# Designing a minibinder for a DNA repair protein

The target is a DNA repair protein from Pseudomonadota, or possibly one domain of it.

Target sequence: MNNVIEINGEKAVIAFDPEIQMLRGEFVGLNGGADFYAESVHALIEEGSKSLTVYLEMCREKGIEPRRKFSGRFNVRLDPDDHAAAVIAAAAAGKSLNEWIVRAIREAAE

Starting binder: EEVEYLLVYFRDGREVEARVERGESYLSALRAVFEELGLPFNPSRFQRIRLPDFSPALWVDTETGNIYVVTGPFRESEVEELRRAVRELLR

In silico complex, binder last:
């Protein structure tokens, strides 16, 4: 269901780029980025490995931490109306706002 | 006025600069530069690298050693500073 693959232990999102008529991959979870392109899924995996290698080597040479860390904590800004709607929906479900949001995120990410 | 630039560095030290038209993809702009230079263009060879402490994205062809920077939007007065930063990064 997701256009997500794993290359060398890193996850990448895949999409078709109609302007250049190629598949495009983009790693997620890096402090920066390492994008790659190919005309087939098989070739895309090979190009992704090359892109990641270049990115990691450049980070190593510059002493840069290559990967993001996810604490599970973040702040979000909402329109006041959306904020109120979430509070109401959570209460109606018998959940805290945090529990309700966590479930909503999990379901959206599936 | 803000513009996007494409810098092409060759192994022999040449540097080619071109403006990128609004709405044009970075790979389409690079293709146009290669076509004008009469060079073969294979978009799958280019890796787009974004380093955390370097604002411009780098397009890298590791087989030829050419490195390209497409950035934007930039004021024209900032282009020389960009060139110096890329040269230092690639040194």
């Amino acid at each position: 269901m997701n256009n997500v693959i794993e290359i060398n232990g890193e996850k990448a999102v895949i999409a078709f780029d109609p302007e250049i008529q190629m598949l495009r991959g983009e790693f997620v979870g890096l402090n920066g980025g390492a994008d790659f392109y190919a005309e087939s899924v098989h070739a895309l995996i090979e190009e992704g490995s090359k892109s990641l290698t270049v990115y990691l080597e450049m980070c190593r040479e510059k002493g840069i931490e290559p990967r993001r860390k996810f604490s599970g904590r973040f702040n979000v800004r909402l329109d006041p109306d959306d904020h109120a709607a979430a509070v109401i929906a959570a209460a109606a479900a018998g959940k805290s706002l945090n529990e309700w949001i966590v479930r909503a995120i999990r379901e959206a990410a599936e | 006025e803000e513009v996007e630039y494409l810098l092409v560095y060759f192994r022999d030290g040449r540097e080619v600069e071109a403006r990128v038209e609004r709405g044009e993809s970075y790979l389409s702009a690079l293709r146009a530069v290669f076509e004008e230079l009469g060079l073969p263009f294979n978009p799958s060879r280019f890796q787009r690298i974004r380093l955390p402490d370097f604002s411009p994205a780098l397009w890298v062809d590791t087989e030829t050693g050419n490195i390209y920077v497409v950035t934007g939007p930039f004021r024209e007065s900032e282009v020389e500073e960009l060139r110096r930063a890329v040269r230092e990064l690639l040194r």

Every structure and binding outcome described here is a computational prediction, with no measurement behind it.

## The binder's third strand and flanking loops

Q: The first candidate makes the substitution P52->E in the parent, meaning the best design so far. Which direction does predicted binding move?

A: Sharply downward. The parent's P52 sits in a loop and rests against the target's N31, G32 and I64. With glutamate there, the binder cannot be placed reliably. Proline restrains the backbone and offers a compact nonpolar surface, and a flexible, charged side chain may fail on both counts.

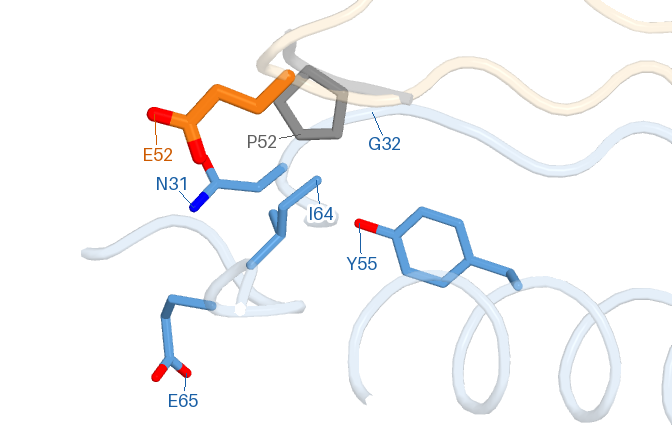
P52->E near the target's N31, G32, Y55 and I64, with the old side chain gray, the new one orange and target residues blue. Each close-up shows one of several predicted models, with close polar atoms joined by dashes; only those that persist from model to model count as bonds in the text.

Q: Suppose P52->F were introduced instead. What would happen to binding?

A: It would probably weaken greatly. The model again settles on no clear arrangement. Since phenylalanine is nonpolar, charge cannot explain both results, and proline's small size or backbone shape likely matters.

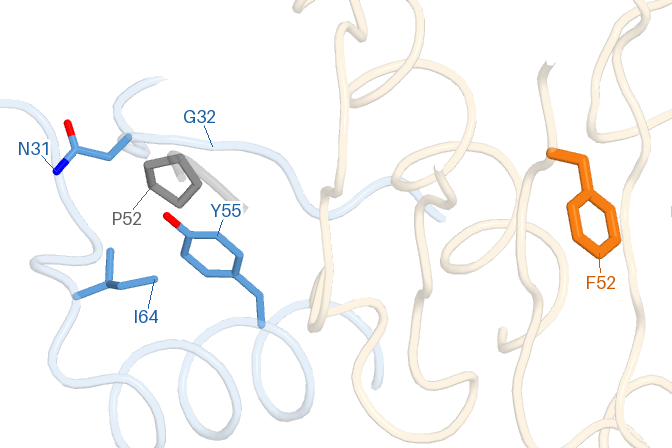
P52->F, laid onto the parent's pose, near the target's N31, G32, Y55 and I64.

Q: Gain, loss or no change from I49->W?

A: A large predicted loss. I49, on the binder's third strand, nestles against A34 on a target strand and V54 and Y55 on a target helix. The tryptophan candidate has no dependable pose, perhaps because its double ring is too bulky for that space.

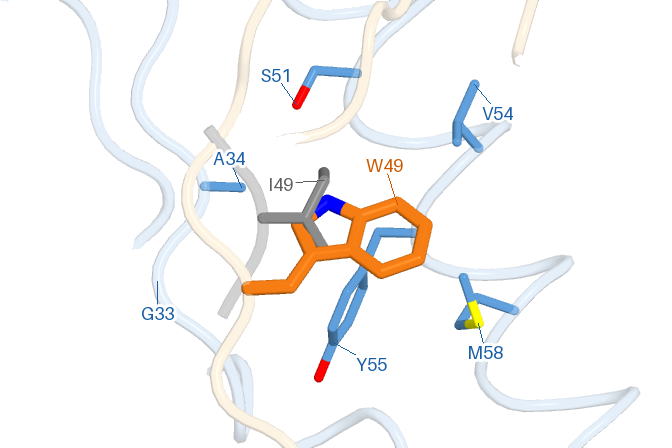
I49->W with the target's A34, V54, Y55 and M58.

Q: What's the likely effect of F46->Y, L51->Q and D53->I together?

A: Likely a large loss in binding. In the parent, the strand residue F46 has no lasting contact, while in the loop L51 lies against the target's Y55 and M58, and D53 grazes its I64. The candidate's placement is uncertain. Putting a polar amide against that nonpolar patch is a plausible cause, but the three substitutions cannot be separated.

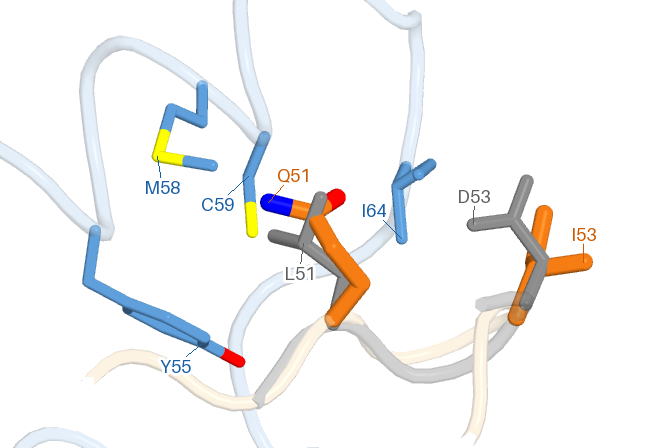
L51->Q and D53->I beside the target's Y55, M58 and I64.

Q: True or false: combining L27->I, R45->Y and R50->N weakens predicted binding.

A: True. The parent's R50, on the third strand, forms salt bridges with the target's E26 and D35. Neutral asparagine loses them, though it keeps the backbone hydrogen bond to the target's G33 and takes up contact with G32, which the binder's P52 leaves. I27, in the binder's first helix, newly reaches the target's I20, and loop position 45 stays out of contact. The lost charge pairs may outweigh the additions, although R50->N is not tested alone.

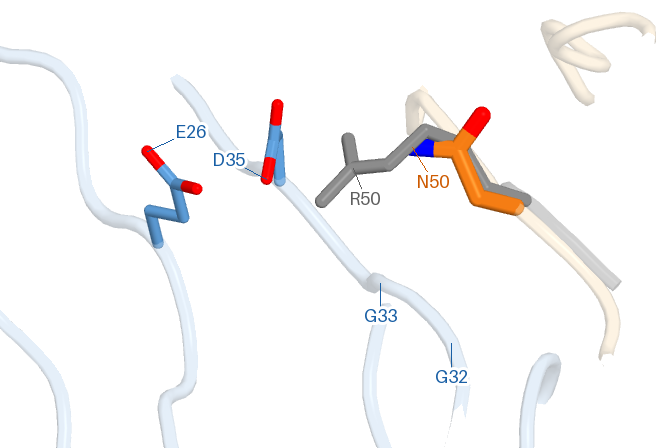
R50->N with the target's E26, G32, G33 and D35.

Q: Which way does predicted binding move with I49->S?

A: Steeply downward. No trustworthy complex emerges. Serine is small and polar, so it probably cannot replace isoleucine's hydrophobic contact with the target's A34, V54 and Y55.

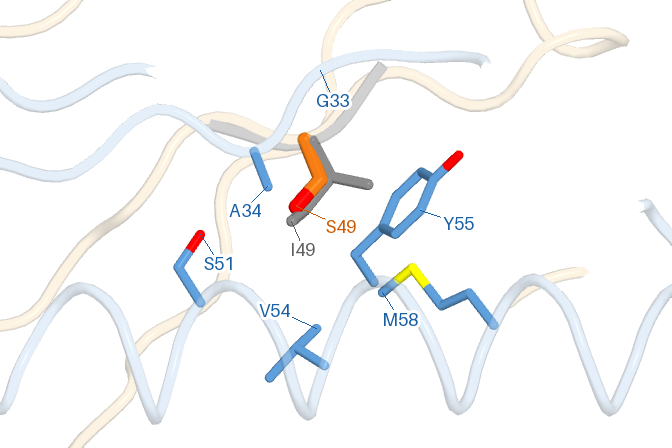
I49->S with the target's A34, V54, Y55 and M58.

## Along the target's helix

Q: Suppose the binder received Q47->E, L51->F and L89->S. What would happen?

A: Binding would probably be much weaker. The parent's Q47, on the third strand, hydrogen-bonds to the target's E47 and touches its S51. The binder's L51 meets the target's Y55 and M58, and L89, in its second helix, leans on the target's K62. The candidate's position is unresolved. Repulsion between glutamates, crowding by the ring or lost nonpolar contact at position 89 could each contribute.

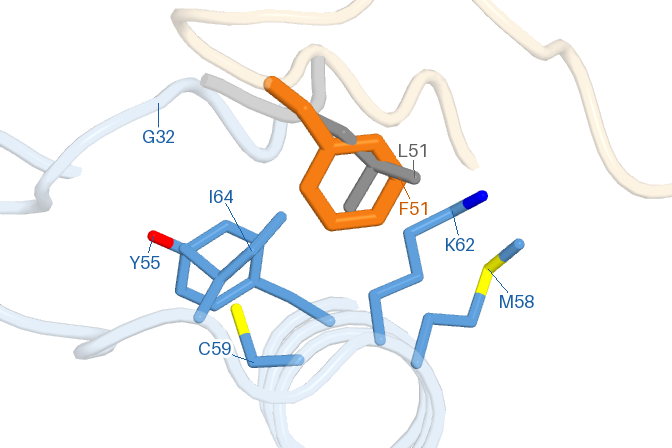
L51->F near the target's Y55, M58, K62 and I64.

Q: Gain, loss or no change from W59->F, E88->A and L89->W?

A: A predicted loss. W89 still lies against the target's K62 and adds a backbone hydrogen bond to it, but A88 gives up the glutamate's slight contact with that lysine. Position 59, on the binder's fourth strand, has no steady contact either way, and its P52 slips off the target's G32. These small shifts do not clearly explain the decline.

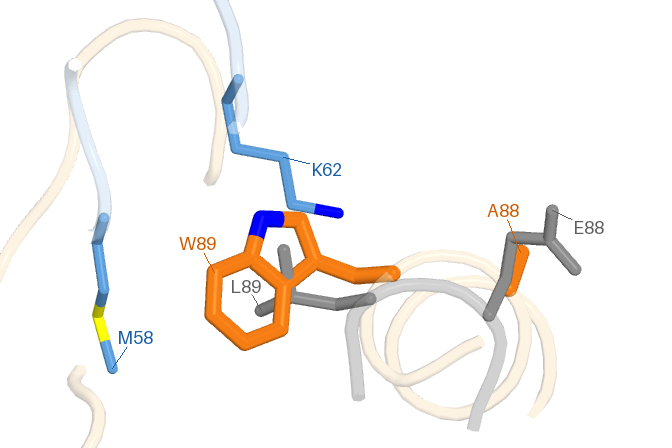
L89->W and E88->A near the target's M58 and K62.

Q: What's the likely effect of I49->V?

A: Likely a large loss. The model cannot dock this candidate with confidence. Valine keeps isoleucine's branching and nonpolar character but is one carbon shorter, which suggests that the space among the target's A34, V54 and Y55 must be filled closely.

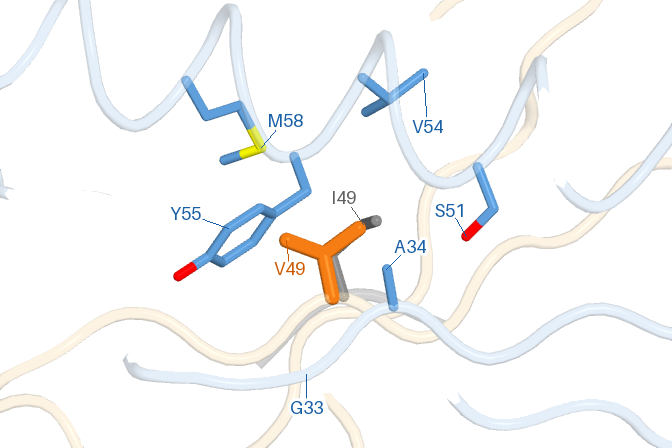
I49->V with the target's A34, V54, Y55 and M58.

## Contacts from the binder's helices

Q: True or false: L27->F makes the design a weaker binder in the prediction.

A: False, it is predicted to become stronger. Leucine at this first-helix position has no steady partner, whereas phenylalanine reaches the target's I20 and Y37. Its broad ring probably covers nonpolar surface that leucine misses. Elsewhere, the binder's S25 gains a hydrogen bond to the target's E19, and its S44 and Q47 meet the target's M22 and K50, respectively, although P52 leaves G32. This candidate becomes the parent.

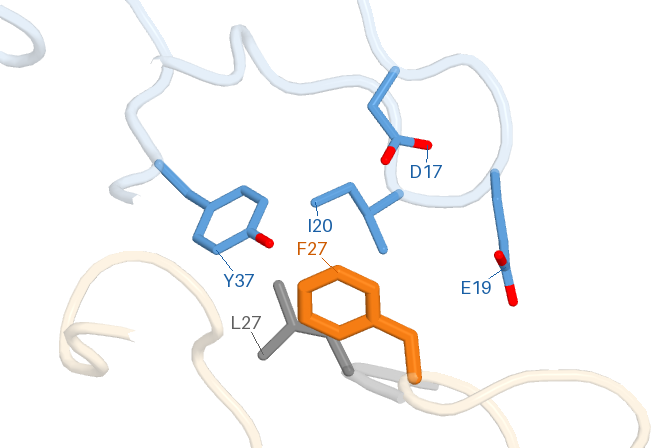
L27->F with the target's E19, I20 and Y37.

Q: Which direction does predicted binding move with L89->D?

A: Downward. In this parent, L89 makes a backbone hydrogen bond to the target's K62. Aspartate exchanges that for a salt bridge, and the binder's L51 also reaches K62. The contacts do not explain the loss, but a salt bridge near solvent often contributes little, and aspartate suits a helix less well than leucine.

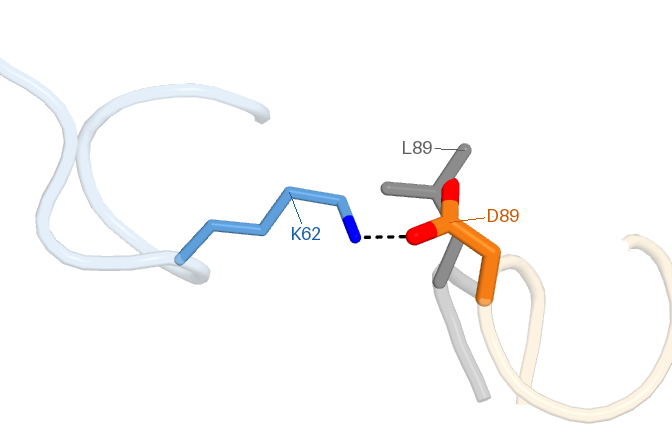
L89->D beside the target's K62.

## The third strand and its surroundings

Q: Suppose S44->K, I49->L and E88->N were introduced together. What would happen to binding?

A: It would probably fall a long way. The parent's loop residue S44 touches the target's M22, and E88 brushes its K62. The binder's I49 now meets the target's M58 as well as A34, V54 and Y55. The candidate has no convincing bound arrangement. Leucine matches isoleucine's size but branches differently, making it a suspect given the earlier results at position 49, though either companion could share the blame.

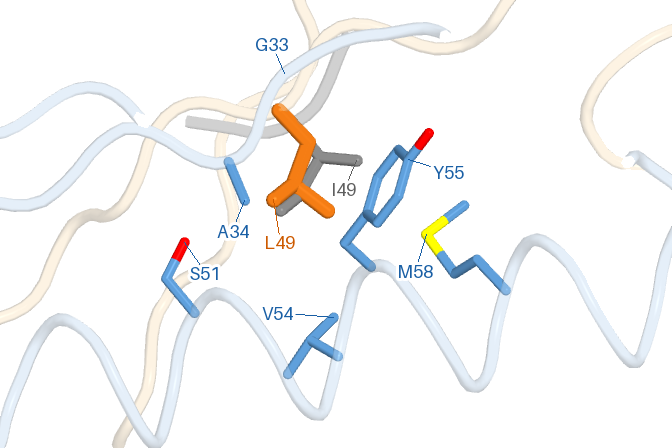
I49->L with the target's A34, V54, Y55 and M58.

Q: Gain, loss or no change from S25->N, Q47->A and W59->M?

A: A predicted gain. In the binder's loop, N25 only grazes the target's E19, to which serine was hydrogen-bonded. A47 keeps contact with the target's S51 but drops its E47 and K50, and M59 loses tryptophan's faint contact with the target's Y37. The binder's Y26 gains a hydrogen bond to Y37, while its S44 leaves M22 and its R50 loses the salt bridge to E26.

Smaller side chains may let the surfaces settle together better, but the contacts do not establish this or single out one substitution. All three are carried into the new parent.

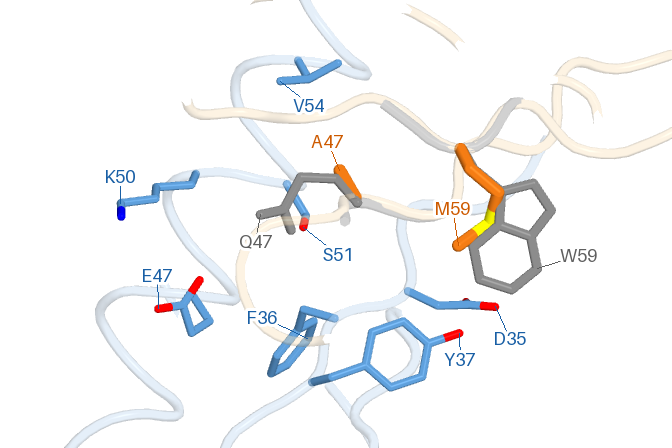
Q47->A and W59->M near the target's Y37, E47, K50 and S51.

Q: What's the likely effect of F27->I, S28->I and R48->G?

A: Likely a loss in binding. On the third strand, G48 keeps backbone hydrogen bonding with the target's D35 but loses arginine's salt bridge and side-chain contact with it. Glycine may also loosen the strand, though it removes a positive charge near the target's R24. The binder's I27 still reaches the target's I20 and Y37, and I28 adds contact with E19 and I20. The binder's N25 and S44 gain hydrogen bonds as its Y26 loses the one to Y37. No single substitution can be held responsible.

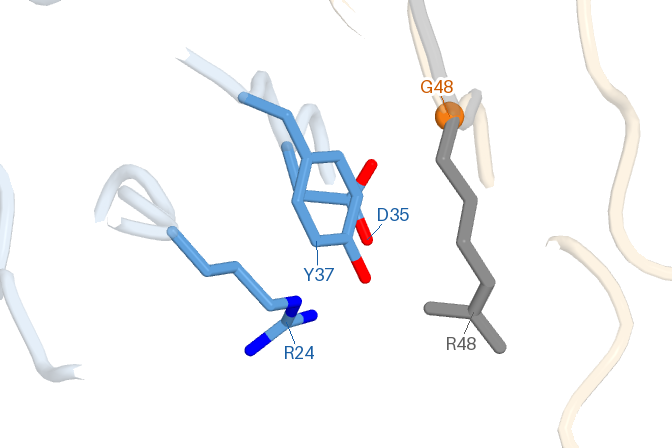
R48->G with the target's R24, D35 and Y37.

## Around the target's I20, M22 and Y37

Q: True or false: F27->I on its own weakens predicted binding.

A: True, and by a wide margin. Isoleucine keeps the target's I20 but loses Y37, and the binder's R50 regaining its salt bridge to E26 does not compensate. The ring seems better able to span both residues. The previous candidate's milder decline suggests that its other substitutions partly cushioned this one.

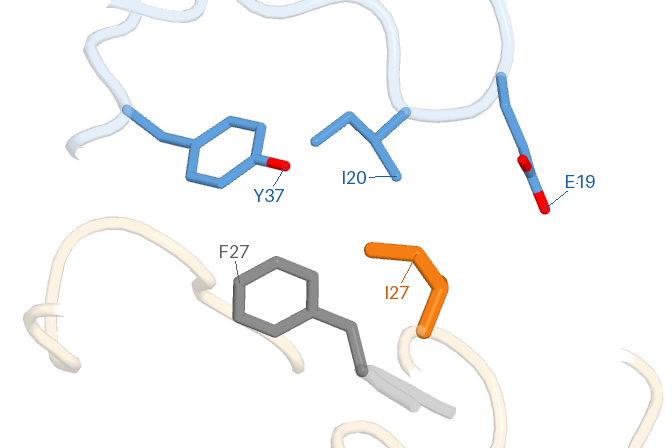
F27->I with the target's E19, I20 and Y37.

Q: Which direction does predicted binding move with P43->A?

A: Nowhere; it stays about flat. P43, in a binder loop, rests on the target's M22, while alanine only skims M22 and Y37. This contact appears to contribute little. The parent keeps its proline.

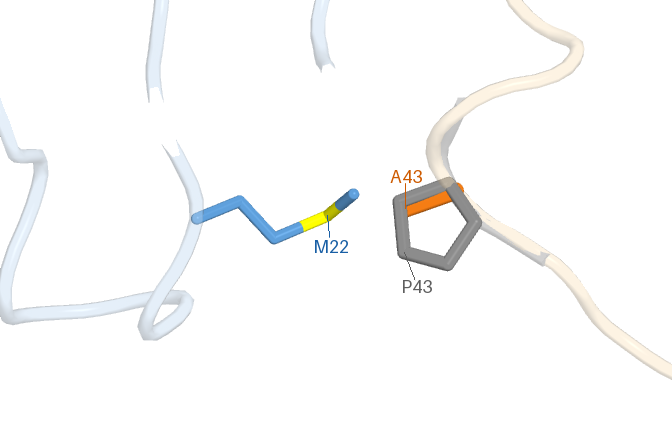
P43->A beside the target's M22.

Q: Suppose F27->R were introduced. What would happen to binding?

A: It would probably weaken greatly. Arginine forms salt bridges with the target's D17 and E19 and touches I20, but leaves Y37. The binder's P43 and P52 also pick up the target's I20 and G32, respectively. Charge pairs here seem a poor exchange for a ring lying against nonpolar surface.

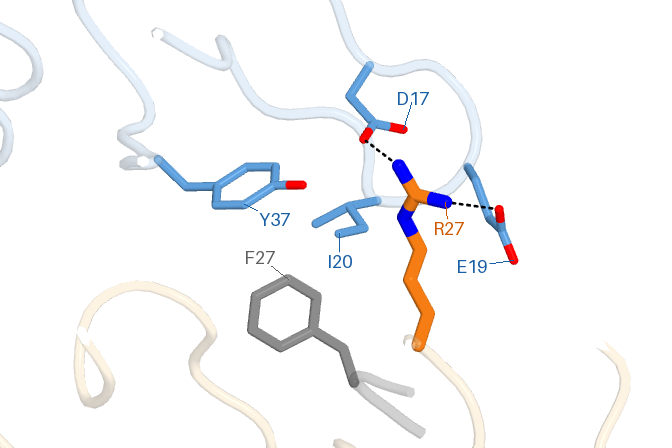
F27->R with the target's D17, E19, I20 and Y37.

Q: Gain, loss or no change from N25->Q, F27->I and S28->I?

A: A large predicted loss. The longer Q25 hydrogen-bonds to the target's E19, and the binder's R50 recovers its salt bridge to E26, but neither isoleucine holds a steady contact. Losing phenylalanine's contact with the target's I20 and Y37 is the likeliest cause, since F27->I alone is also very costly.

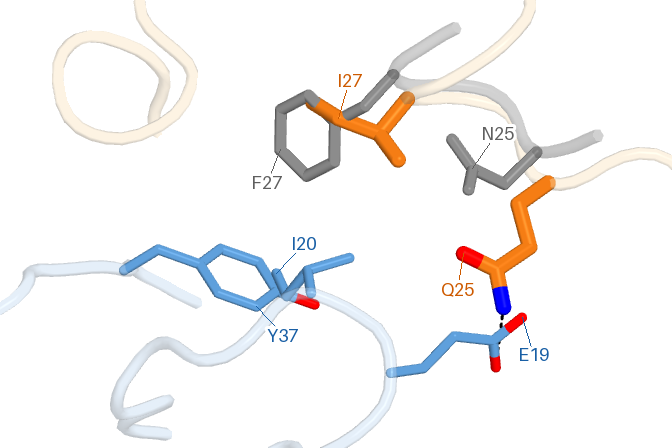
F27->I and N25->Q with the target's E19, I20 and Y37.

## What this target wants from a binder

The best design carries S25->N, L27->F, Q47->A and W59->M. Its modelled interface is confident, and its predicted binding is far better than the starting binder's.

Final binder: EEVEYLLVYFRDGREVEARVERGENYFSALRAVFEELGLPFNPSRFARIRLPDFSPALMVDTETGNIYVVTGPFRESEVEELRRAVRELLR

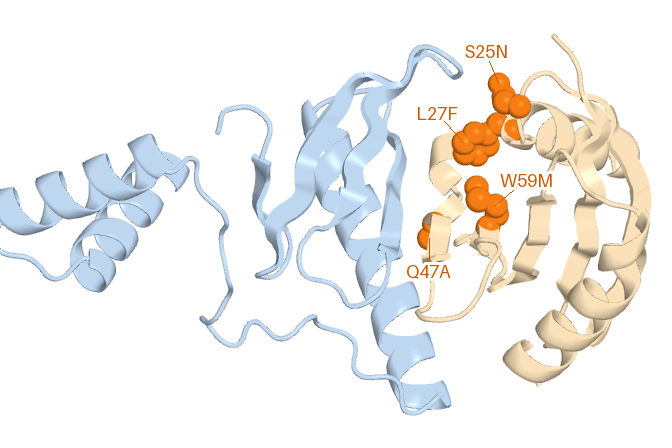
The final complex, with the target pale blue, the binder pale orange and side chains that differ from the start as orange spheres.

The predictions favor a binder strand that pairs with the target's backbone at G33 and D35. Isoleucine at binder position 49 fits against the target's A34, V54, Y55 and M58, and every replacement tried fares much worse. Arginines at binder positions 48 and 50 complement the target's D35, and leucine at 51 suits its Y55 and I64, though these three are changed only in combinations. Proline is favored at binder position 52, against the target's N31 and I64.

At binder position 27, the predictions favor phenylalanine spanning the target's I20 and Y37, with the neighboring Y26 hydrogen-bonded to Y37. Alanine is accommodated at binder positions 43 and 47, the latter in combination.

They argue against changing the size or shape of the binder's I49, putting glutamate or a bulky ring in place of P52, and trading F27 for isoleucine or arginine. They also caution against treating a new salt bridge as a sure benefit, since those added at binder positions 27 and 89 both come with weaker predicted binding.